The target is a bacterial SnoaL-like domain-containing protein, with this sequence: MTHPLKLTWETYTASWKAATPTEKQTLFAQSLDPQCVYNDPNVAAQGWRELTAYMEAFHQQVPGGHFQTKTFVSHHQQSMATWNMLDGNGQVIGEGTSYGKYNDQGKLVAMTGFFAAA

The binder is a nanobody, which starts as: QVKLEESGGGSVQAGGSLRLSCAASGHISSNGIMGWFRQVPGKEREGVARIFTGSGVTWYADSVRDRFTISQDNAKNTVYLQMNSLKLEDTAIYYCTLINFGSRGFANAERVWGQGTQVTVSS

Backbone model:
């Protein structure tokens, strides 16, 4: 049986691949607190609106880009995941690690990604 | 390479207004993130406002929301920060920043900082 936090994490991960804002919002409603904070080495994005804008900027540079979880561990409403970044042809173009923090309803309130920057 | 030219800083009495400008030059991607951080000496920089230049989506720190407005002129690769109802605690060095995405998105993004401009608010 899949751990509930892993299901939440995978729902969030799928939102990076979703093609439209409506599809992203559906996945956000299942996985993200509306006040969630996303961080990586390049950006801080707060809330669904800013996160959507960042995801759209990503897709303009990497058409069809998305993420695939490699490993996932969790405890005490927190998670660590490793992942691959893939382009629209399925080629791995990057990898990284992300920290997740969840509220009492099992939704993500913080997502912090780590990867090498150029 | 990519450079940022900041202007508009200075001194003003509390309750007054200032407008900061930041013009980017060089090879600028069609979308990126521009905005301002500020720093009080001895403290860490904090984000003030930012705009996704492709979509126009904005963000503001809670301490400045409803008083500051970020806007852009994409034809000039320039962003503006209108700062109204200034308070003593807004005194800081304001740094413009740009995140310029490359063809591999996040993997070859370039972060650029301006030189900083002093904003001083007095009573």
């Amino acid at each position: 049986m899949t751990h509930p936090l892993k299901l939440t994490w995978e729902t969030y991960t799928a939102s990076w691949k979703a093609a439209t804002p409506t599809e992203k919002q559906t996945l956000f409603a299942q996985s993200l607190d509306p006040q969630c904070v996303y961080n990586d080495p390049n950006v801080a994005a707060q809330g669904w609106r800013e996160l959507t804008a960042y995801m759209e900027a990503f897709h303009q540079q990497v058409p069809g880009g998305h993420f695939q979880t490699k490993t996932f561990v969790s405890h005490h409403q927190q998670s660590m995941a490793t992942w691959n970044m893939l382009d629209g042809n399925g080629q791995v173009i990057g990898e990284g690690t992300s920290y997740g923090k969840y509220n009492d309803q099992g939704k993500l309130v913080a997502m912090t990604g780590f990867f090498a920057a150029a | 390479q990519v450079k940022l030219e900041e202007s508009g800083g200075g001194s003003v009495q509390a309750g007054g207004s200032l407008r900061l400008s930041c013009a980017a030059s060089g090879h600028i991607s069609s979308n990126g993130i521009m905005g301002w951080f500020r720093q009080v000496p001895g403290k860490e920089r904090e984000g003030v406002a930012r705009i996704f230049t492709g979509s126009g989506v904005t963000w503001y720190a809670d301490s400045v929301r409803d008083r500051f407005t970020i806007s852009q002129d994409n034809a000039k690769n320039t962003v503006y920060l209108q700062m109204n109802s200034l308070k003593l605690e807004d005194t800081a060095i304001y740094y413009c920043t740009l995140i310029n995405f490359g063809s591999r998105g996040f993997a070859n993004a370039e972060r650029v900082w301006g030189q900083g401009t002093q904003v001083t608010v007095s009573s």

The site on the target includes a helical stretch from Arg49 to Gln61, strand residues Val43 to Gln46, and loops around Asn42 and Phe115. Initially, the nanobody's CDR2 lies against target Glu50 and Ala53, while CDR3 reaches target Asn42, Tyr54 and Phe115. Numbering is sequential along each chain, with no antibody scheme, and every substitution is in the nanobody. All structures and outcomes here come from computed predictions, not from binding measurements.

What does Arg50Tyr + Phe106Tyr + Asn108Ala + Ala109Pro do to the starting design? It is expected to hurt badly. In CDR2, Arg50 forms a salt bridge with target Glu50, which tyrosine cannot. In CDR3, Phe106 nestles among target aromatics, including Trp16, Tyr54 and Phe58, where a hydroxyl may be unwelcome. The variant has no reliable pose, and no single substitution can be blamed.

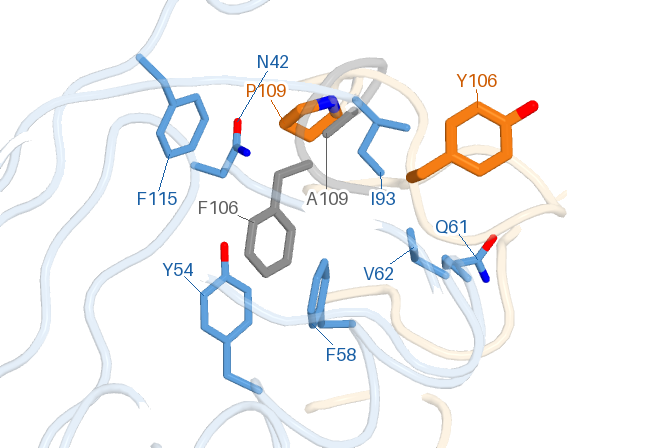
Phe106Tyr and Ala109Pro are overlaid on the earlier pose near target Asn42, Tyr54 and Phe58, with old side chains gray, new ones orange and target residues blue. These views use one predicted model apiece and draw its polar contacts as dashes; the text counts only contacts that most of the models share.

How does Ile99Gly fare in CDR3? This step is expected to hurt severely. Ile99 rests against target Asn42, whereas the glycine variant cannot be placed with confidence. Removing the side chain may both leave a gap and loosen the base of the loop.

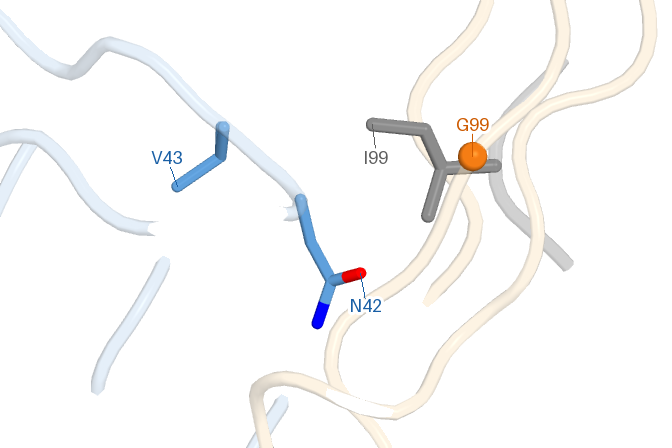
Ile99Gly is overlaid on the earlier pose beside target Asn42 and Val43.

What about Phe101Thr, further along CDR3? It too is expected to hurt greatly. The phenylalanine ring lies against target Tyr54, Ala57 and Gln61. Threonine, short and polar, probably cannot cover that helical surface, and no dependable pose emerges.

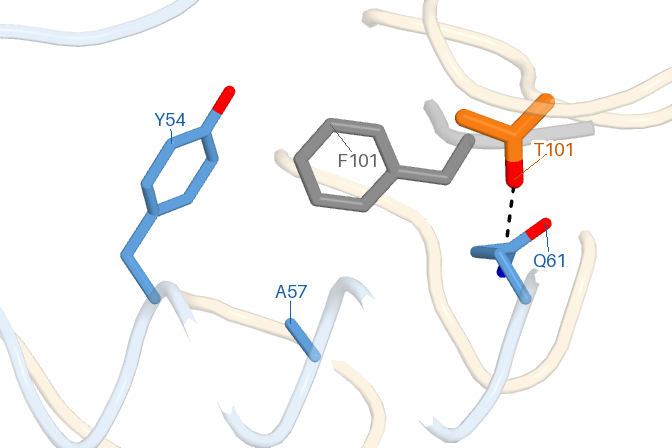
Phe101Thr is shown with target Tyr54, Ala57 and Gln61.

And Phe101Tyr? Again the change is expected to hurt heavily, leaving the pose uncertain. Tyrosine keeps the ring that meets target Tyr54, so aromatic character is not enough. Both replacements carry a hydroxyl, which suggests that this spot prefers a fully nonpolar side chain of phenylalanine's shape.

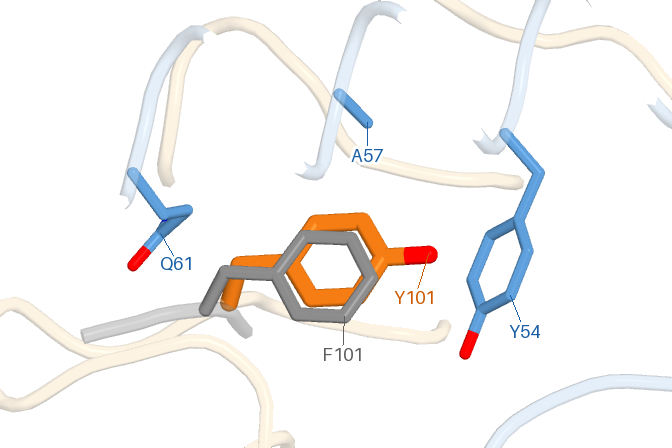
Phe101Tyr is shown with target Tyr54, Ala57 and Gln61.

What follows from Arg111Lys, late in CDR3? It is expected to help, and becomes the running best. Arginine hydrogen-bonds to the backbone of target Asn42, while lysine bonds to that of Pro41. The nanobody's Ile99 and Phe101 now meet target Val43, although Arg104 loses its bond to target Ile93. Lysine keeps the charge with a smaller tip, perhaps letting the loop settle more comfortably.

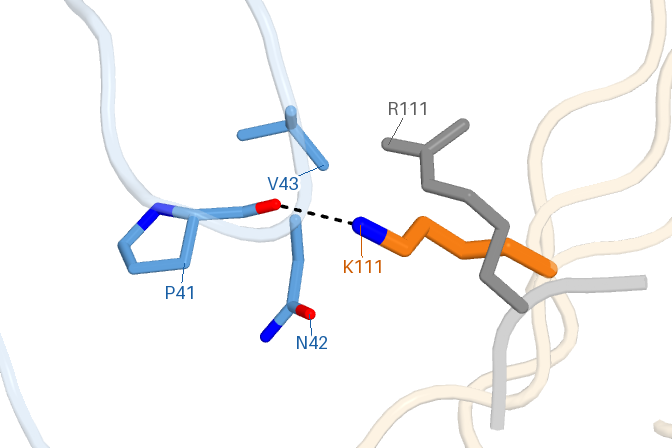
Arg111Lys is shown with target Pro41, Asn42 and Val43.

Where does Asn31Ile + Arg50Asn + Ala107Val + Ala109Asn lead? The set is expected to hurt considerably, and the nanobody adopts a different pose. In CDR1, residue 31 loses its hydrogen bond to target Ala57. Residue 50 leaves target Ala44 and Glu50 for Gln61, and residue 107 leaves target Phe115. New hydrogen bonds appear, but apparently do not make up for the original arrangement.

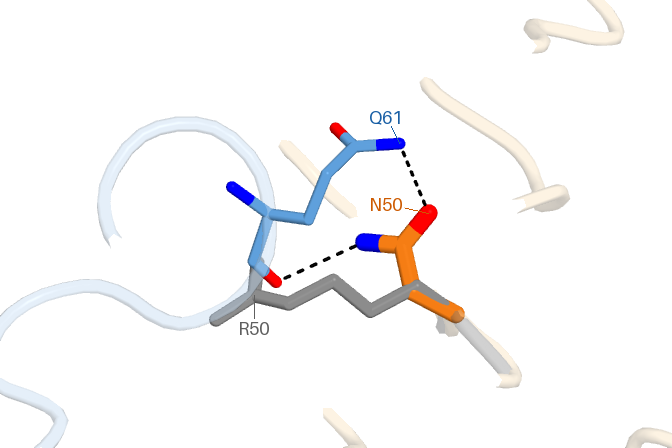
Arg50Asn is shown near target Gln61, with the two designs superimposed.

What is the effect of Ser55Asn in CDR2? It is expected to hurt a great deal. Serine only grazes target Ala53 and Glu56, while asparagine gains a hydrogen bond to Glu56. Meanwhile, the nanobody's Phe101 loses target Val43 and Ala109 loses target Asn42. These shifts hardly explain so large a setback, but an added hydrogen bond evidently guarantees nothing.

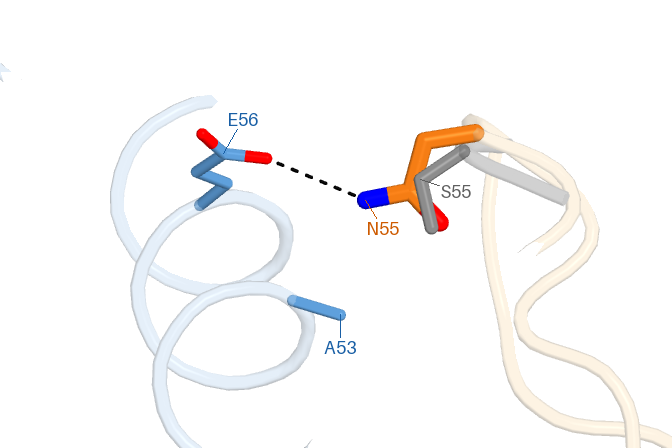
Ser55Asn is shown with target Ala53 and Glu56.

How does Val57Tyr + Ile99Val compare? The pair is expected to help and is carried forward. In CDR2, Tyr57 keeps valine's contacts with target Arg49, Glu50 and Ala53, and adds a hydrogen bond to the Glu50 backbone. The shorter Val99 gives up target Val43 and just brushes Asn42. Tyrosine's reach may suit the helix surface, though either substitution could supply the gain.

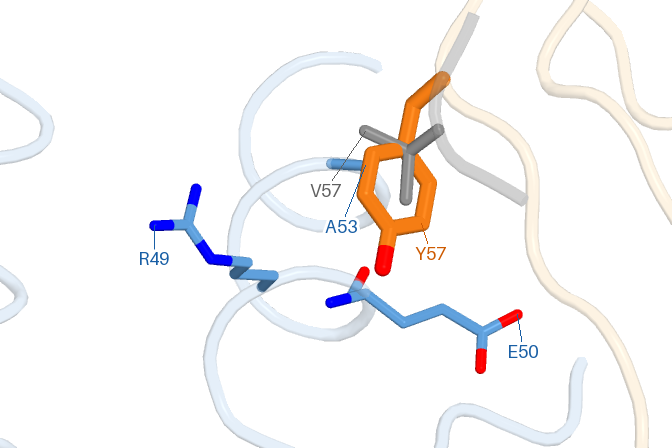
Val57Tyr is shown with target Arg49, Glu50 and Ala53.

What happens with Gly54Arg in CDR2? Here it is expected to hurt sharply. Gly54 has no lasting contact with the target, and the arginine variant yields no trustworthy pose. The contacts offer no explanation, though the loop in this design may accommodate a long side chain poorly.

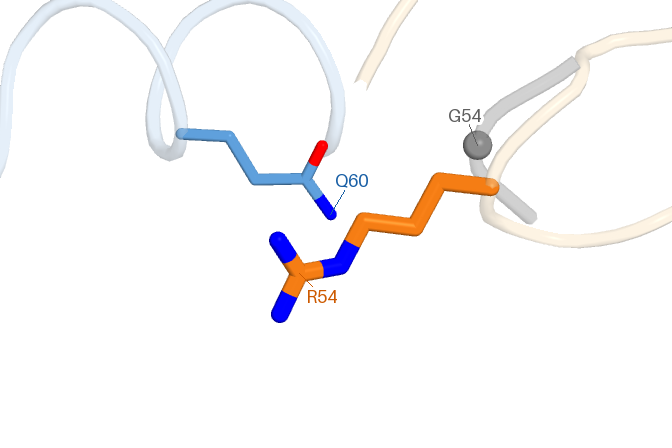
Gly54Arg is shown with target Gln60.

What does Arg50Asn + Val99Tyr bring? It is expected to hurt markedly, with no convincing placement of the nanobody. Asparagine lacks the charge and length that let Arg50 engage target Glu50 and the Ala44 backbone. Tyrosine at 99 might also crowd target Asn42, and the two effects cannot be separated.

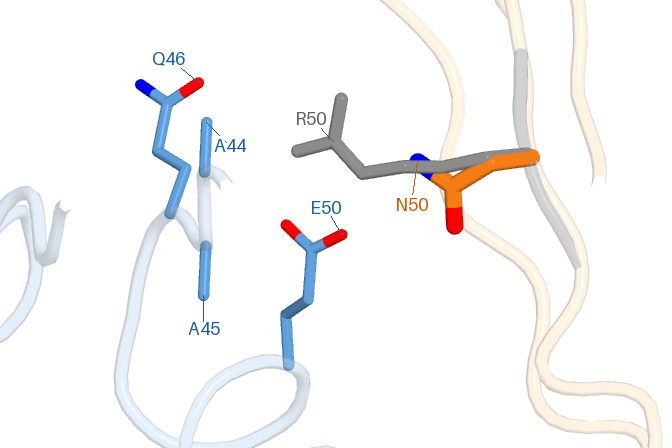
Arg50Asn is overlaid on the earlier pose near target Ala44, Gln46 and Glu50.

How does the design respond to Ala107Leu in CDR3? This is expected to help, giving a new running best. Alanine reaches only target Phe115, whereas leucine also meets Trp83, Met85 and Gly94. The larger nonpolar side chain probably fills a hydrophobic patch that alanine leaves open. The nanobody's Arg104 also regains target Ile93, while Lys111 loses its bond to target Pro41.

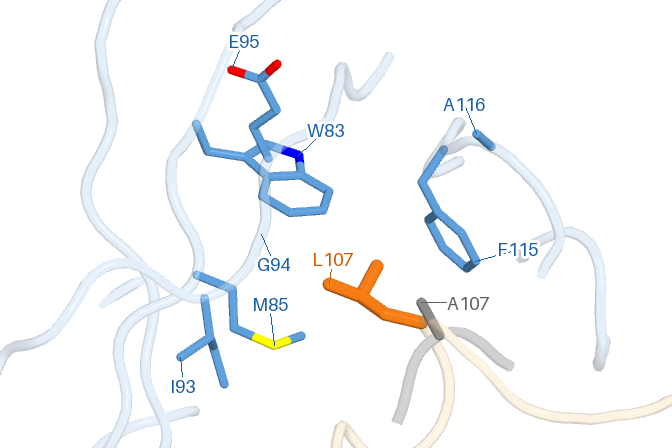
Ala107Leu is shown with target Trp83, Met85, Gly94 and Phe115.

What comes of Phe52His + Arg104Met + Phe106Val + Leu107Ser? Together they are expected to hurt drastically, and no pose is credible. In CDR2, Phe52 covers target Glu50, Ala53 and Tyr54, and histidine is more polar. Valine and serine shrink the side chains facing the target's aromatics and Met85, while methionine replaces the residue bonded to target Ile93. Lost hydrophobic contact is a plausible cause, but no substitution is isolated.

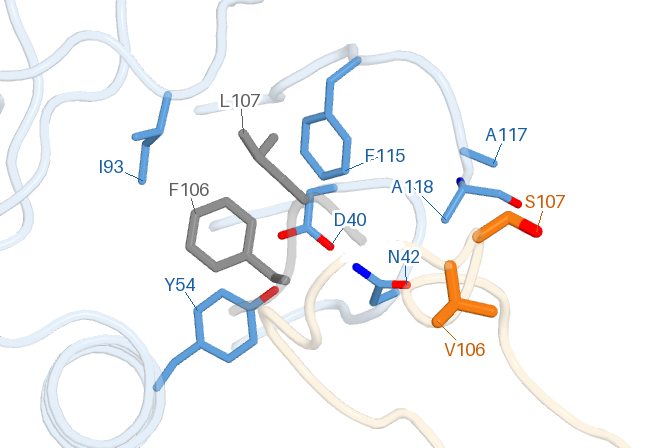
Phe106Val and Leu107Ser are overlaid on the earlier pose near target Asn42, Tyr54 and Phe115.

What about Ala109Pro by itself? It is expected to make little difference, so the running best stands. Proline sits more closely against target Asn42 than alanine does, and neighbouring Leu107 and Asn108 gain hydrogen bonds to target Asn42 and Ala118. Contacts lost by the nanobody's Asn31, Ile33 and Val99 may offset these gains.

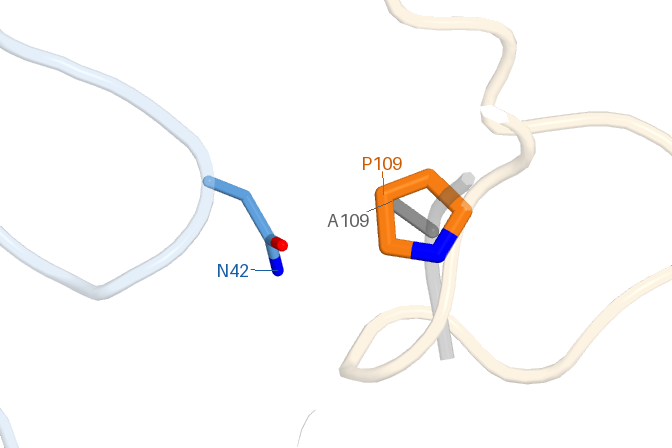
Ala109Pro is shown with target Asn42.

How does Gly32Asn + Gly54Arg + Tyr57Val + Ala109Pro turn out? The combination is expected to help, and all four are kept. Arg54 now lies against target Gln60 and hydrogen-bonds to it, while Pro109 meets target Asn42. Val57 gives up the bond to target Glu50, but nearby Trp59 recovers one to target Gln46. In CDR1, residue 32 still makes no persistent target contact. Since Gly54Arg alone fared poorly in an earlier design, its effect seems to depend on its surroundings, and the credit belongs to the set.

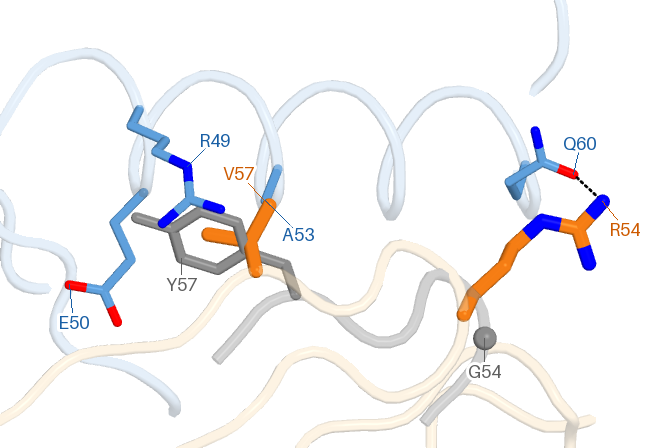
Tyr57Val and Gly54Arg are shown with target Arg49, Glu50, Ala53 and Gln60.

What does Arg104Gly + Leu107Phe do? The predicted result is essentially unchanged, and the pair is not kept. Residue 104 loses its backbone hydrogen bond to target Gln61. Phe107 retains leucine's contacts with target Met85 and Phe115 and extends to Trp83 and Gly94. The patch appears to accept either large nonpolar residue, though a gain and a loss could be cancelling.

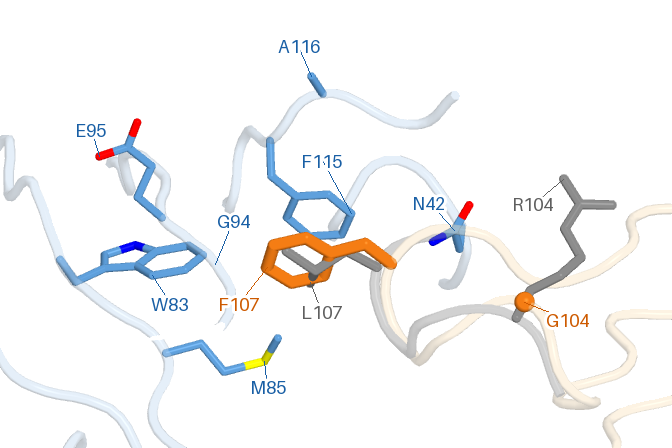
Leu107Phe and Arg104Gly are shown with target Asn42, Trp83, Met85 and Phe115.

How about Arg50Phe + Ser55His? These are expected to hurt substantially. Phe50 has no stable target contact, so the salt bridge to target Glu50 and the bond to target Ala44 disappear. Trp59 also loses its bond to target Gln46, while His55 merely skims target Glu56. The broken polar network is a likely cause, but position 55 has proved sensitive on its own.

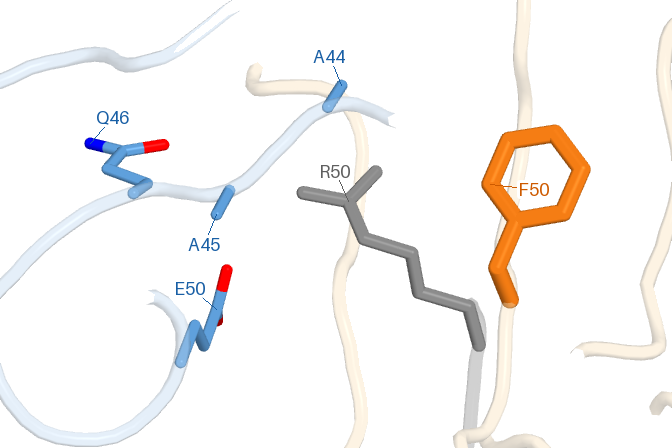
Arg50Phe is shown with target Ala44, Gln46 and Glu50.

What is the outcome of Phe52Tyr? It is expected to be roughly neutral, leaving the running best in place. The ring still covers target Glu50, Ala53 and Tyr54, and a hydrogen bond to Glu50 appears, while the nanobody's Ile33 loses target Val43. A hydroxyl is probably tolerated here because it has a polar partner.

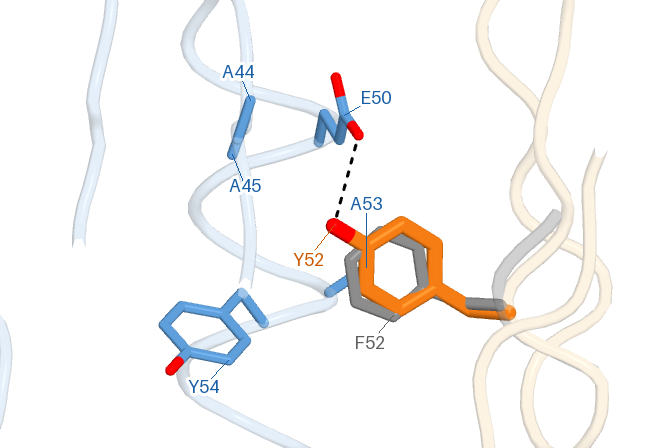
Phe52Tyr is shown with target Glu50, Ala53 and Tyr54.

What results from Arg54Phe + Lys111Pro? The pair is expected to hurt severely, and the pose changes. Residue 54 leaves target Gln60 for Ile93, Gly94 and Glu95. Residue 111 loses its hydrogen bonds to target Pro41 and Asn42 and only brushes Gln61. Neither new side chain can donate a hydrogen bond, which may release the nanobody from its earlier position.

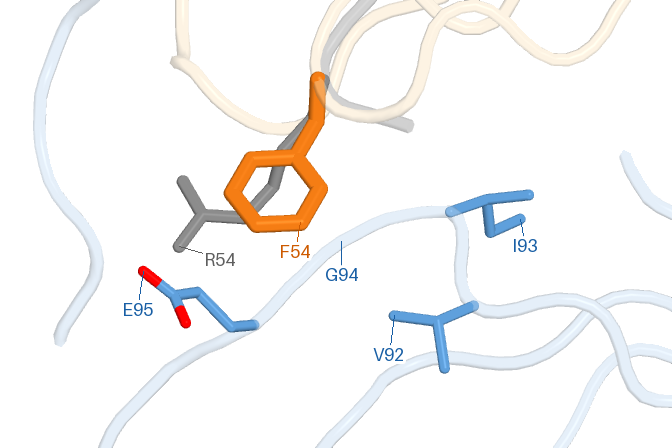
Arg54Phe is shown near target Ile93, Gly94 and Glu95, with the two designs superimposed.

The best design overall carries Gly32Asn + Gly54Arg + Ile99Val + Ala107Leu + Ala109Pro + Arg111Lys. Its modelled interface is confident, and it is predicted to be far better than the start. Its sequence is: QVKLEESGGGSVQAGGSLRLSCAASGHISSNNIMGWFRQVPGKEREGVARIFTRSGVTWYADSVRDRFTISQDNAKNTVYLQMNSLKLEDTAIYYCTLVNFGSRGFLNPEKVWGQGTQVTVSS

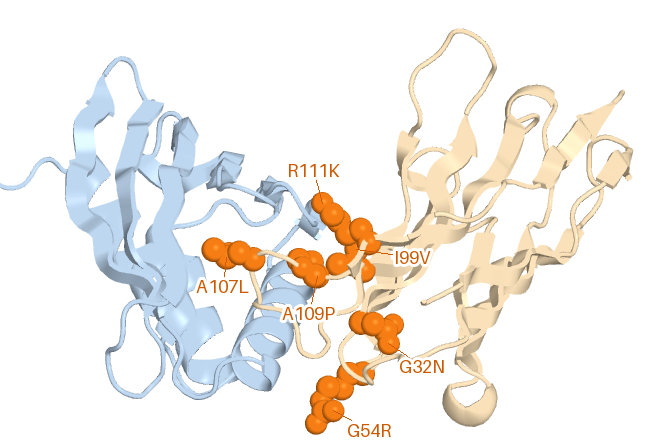
The whole final complex has the target in pale blue, the nanobody in pale orange and side chains that differ from the start as orange spheres.

For this target, the predictions favor a nonpolar core supplied by CDR3: Phe101 against target Tyr54, Phe106 against target Tyr54 and Phe58, and leucine or perhaps phenylalanine at 107 against target Met85 and Phe115. In CDR2, they favor phenylalanine or tyrosine at 52 over the helix, and accept valine or tyrosine at 57.

Around that core, they favor well-placed polar partners: Arg50 for target Glu50 and Ala44, Trp59 for target Gln46, and Lys111 for target Pro41 and Asn42. Arg54 suits target Gln60, but is supported only in the company of other substitutions.

They argue against glycine at 99, threonine or tyrosine at 101, and asparagine at 55. Replacing Arg50 or Phe106 also looks risky, although each was only changed in combination. Above all, the predictions favor keeping the hydrophobic fit and its polar anchors together over adding isolated hydrogen bonds.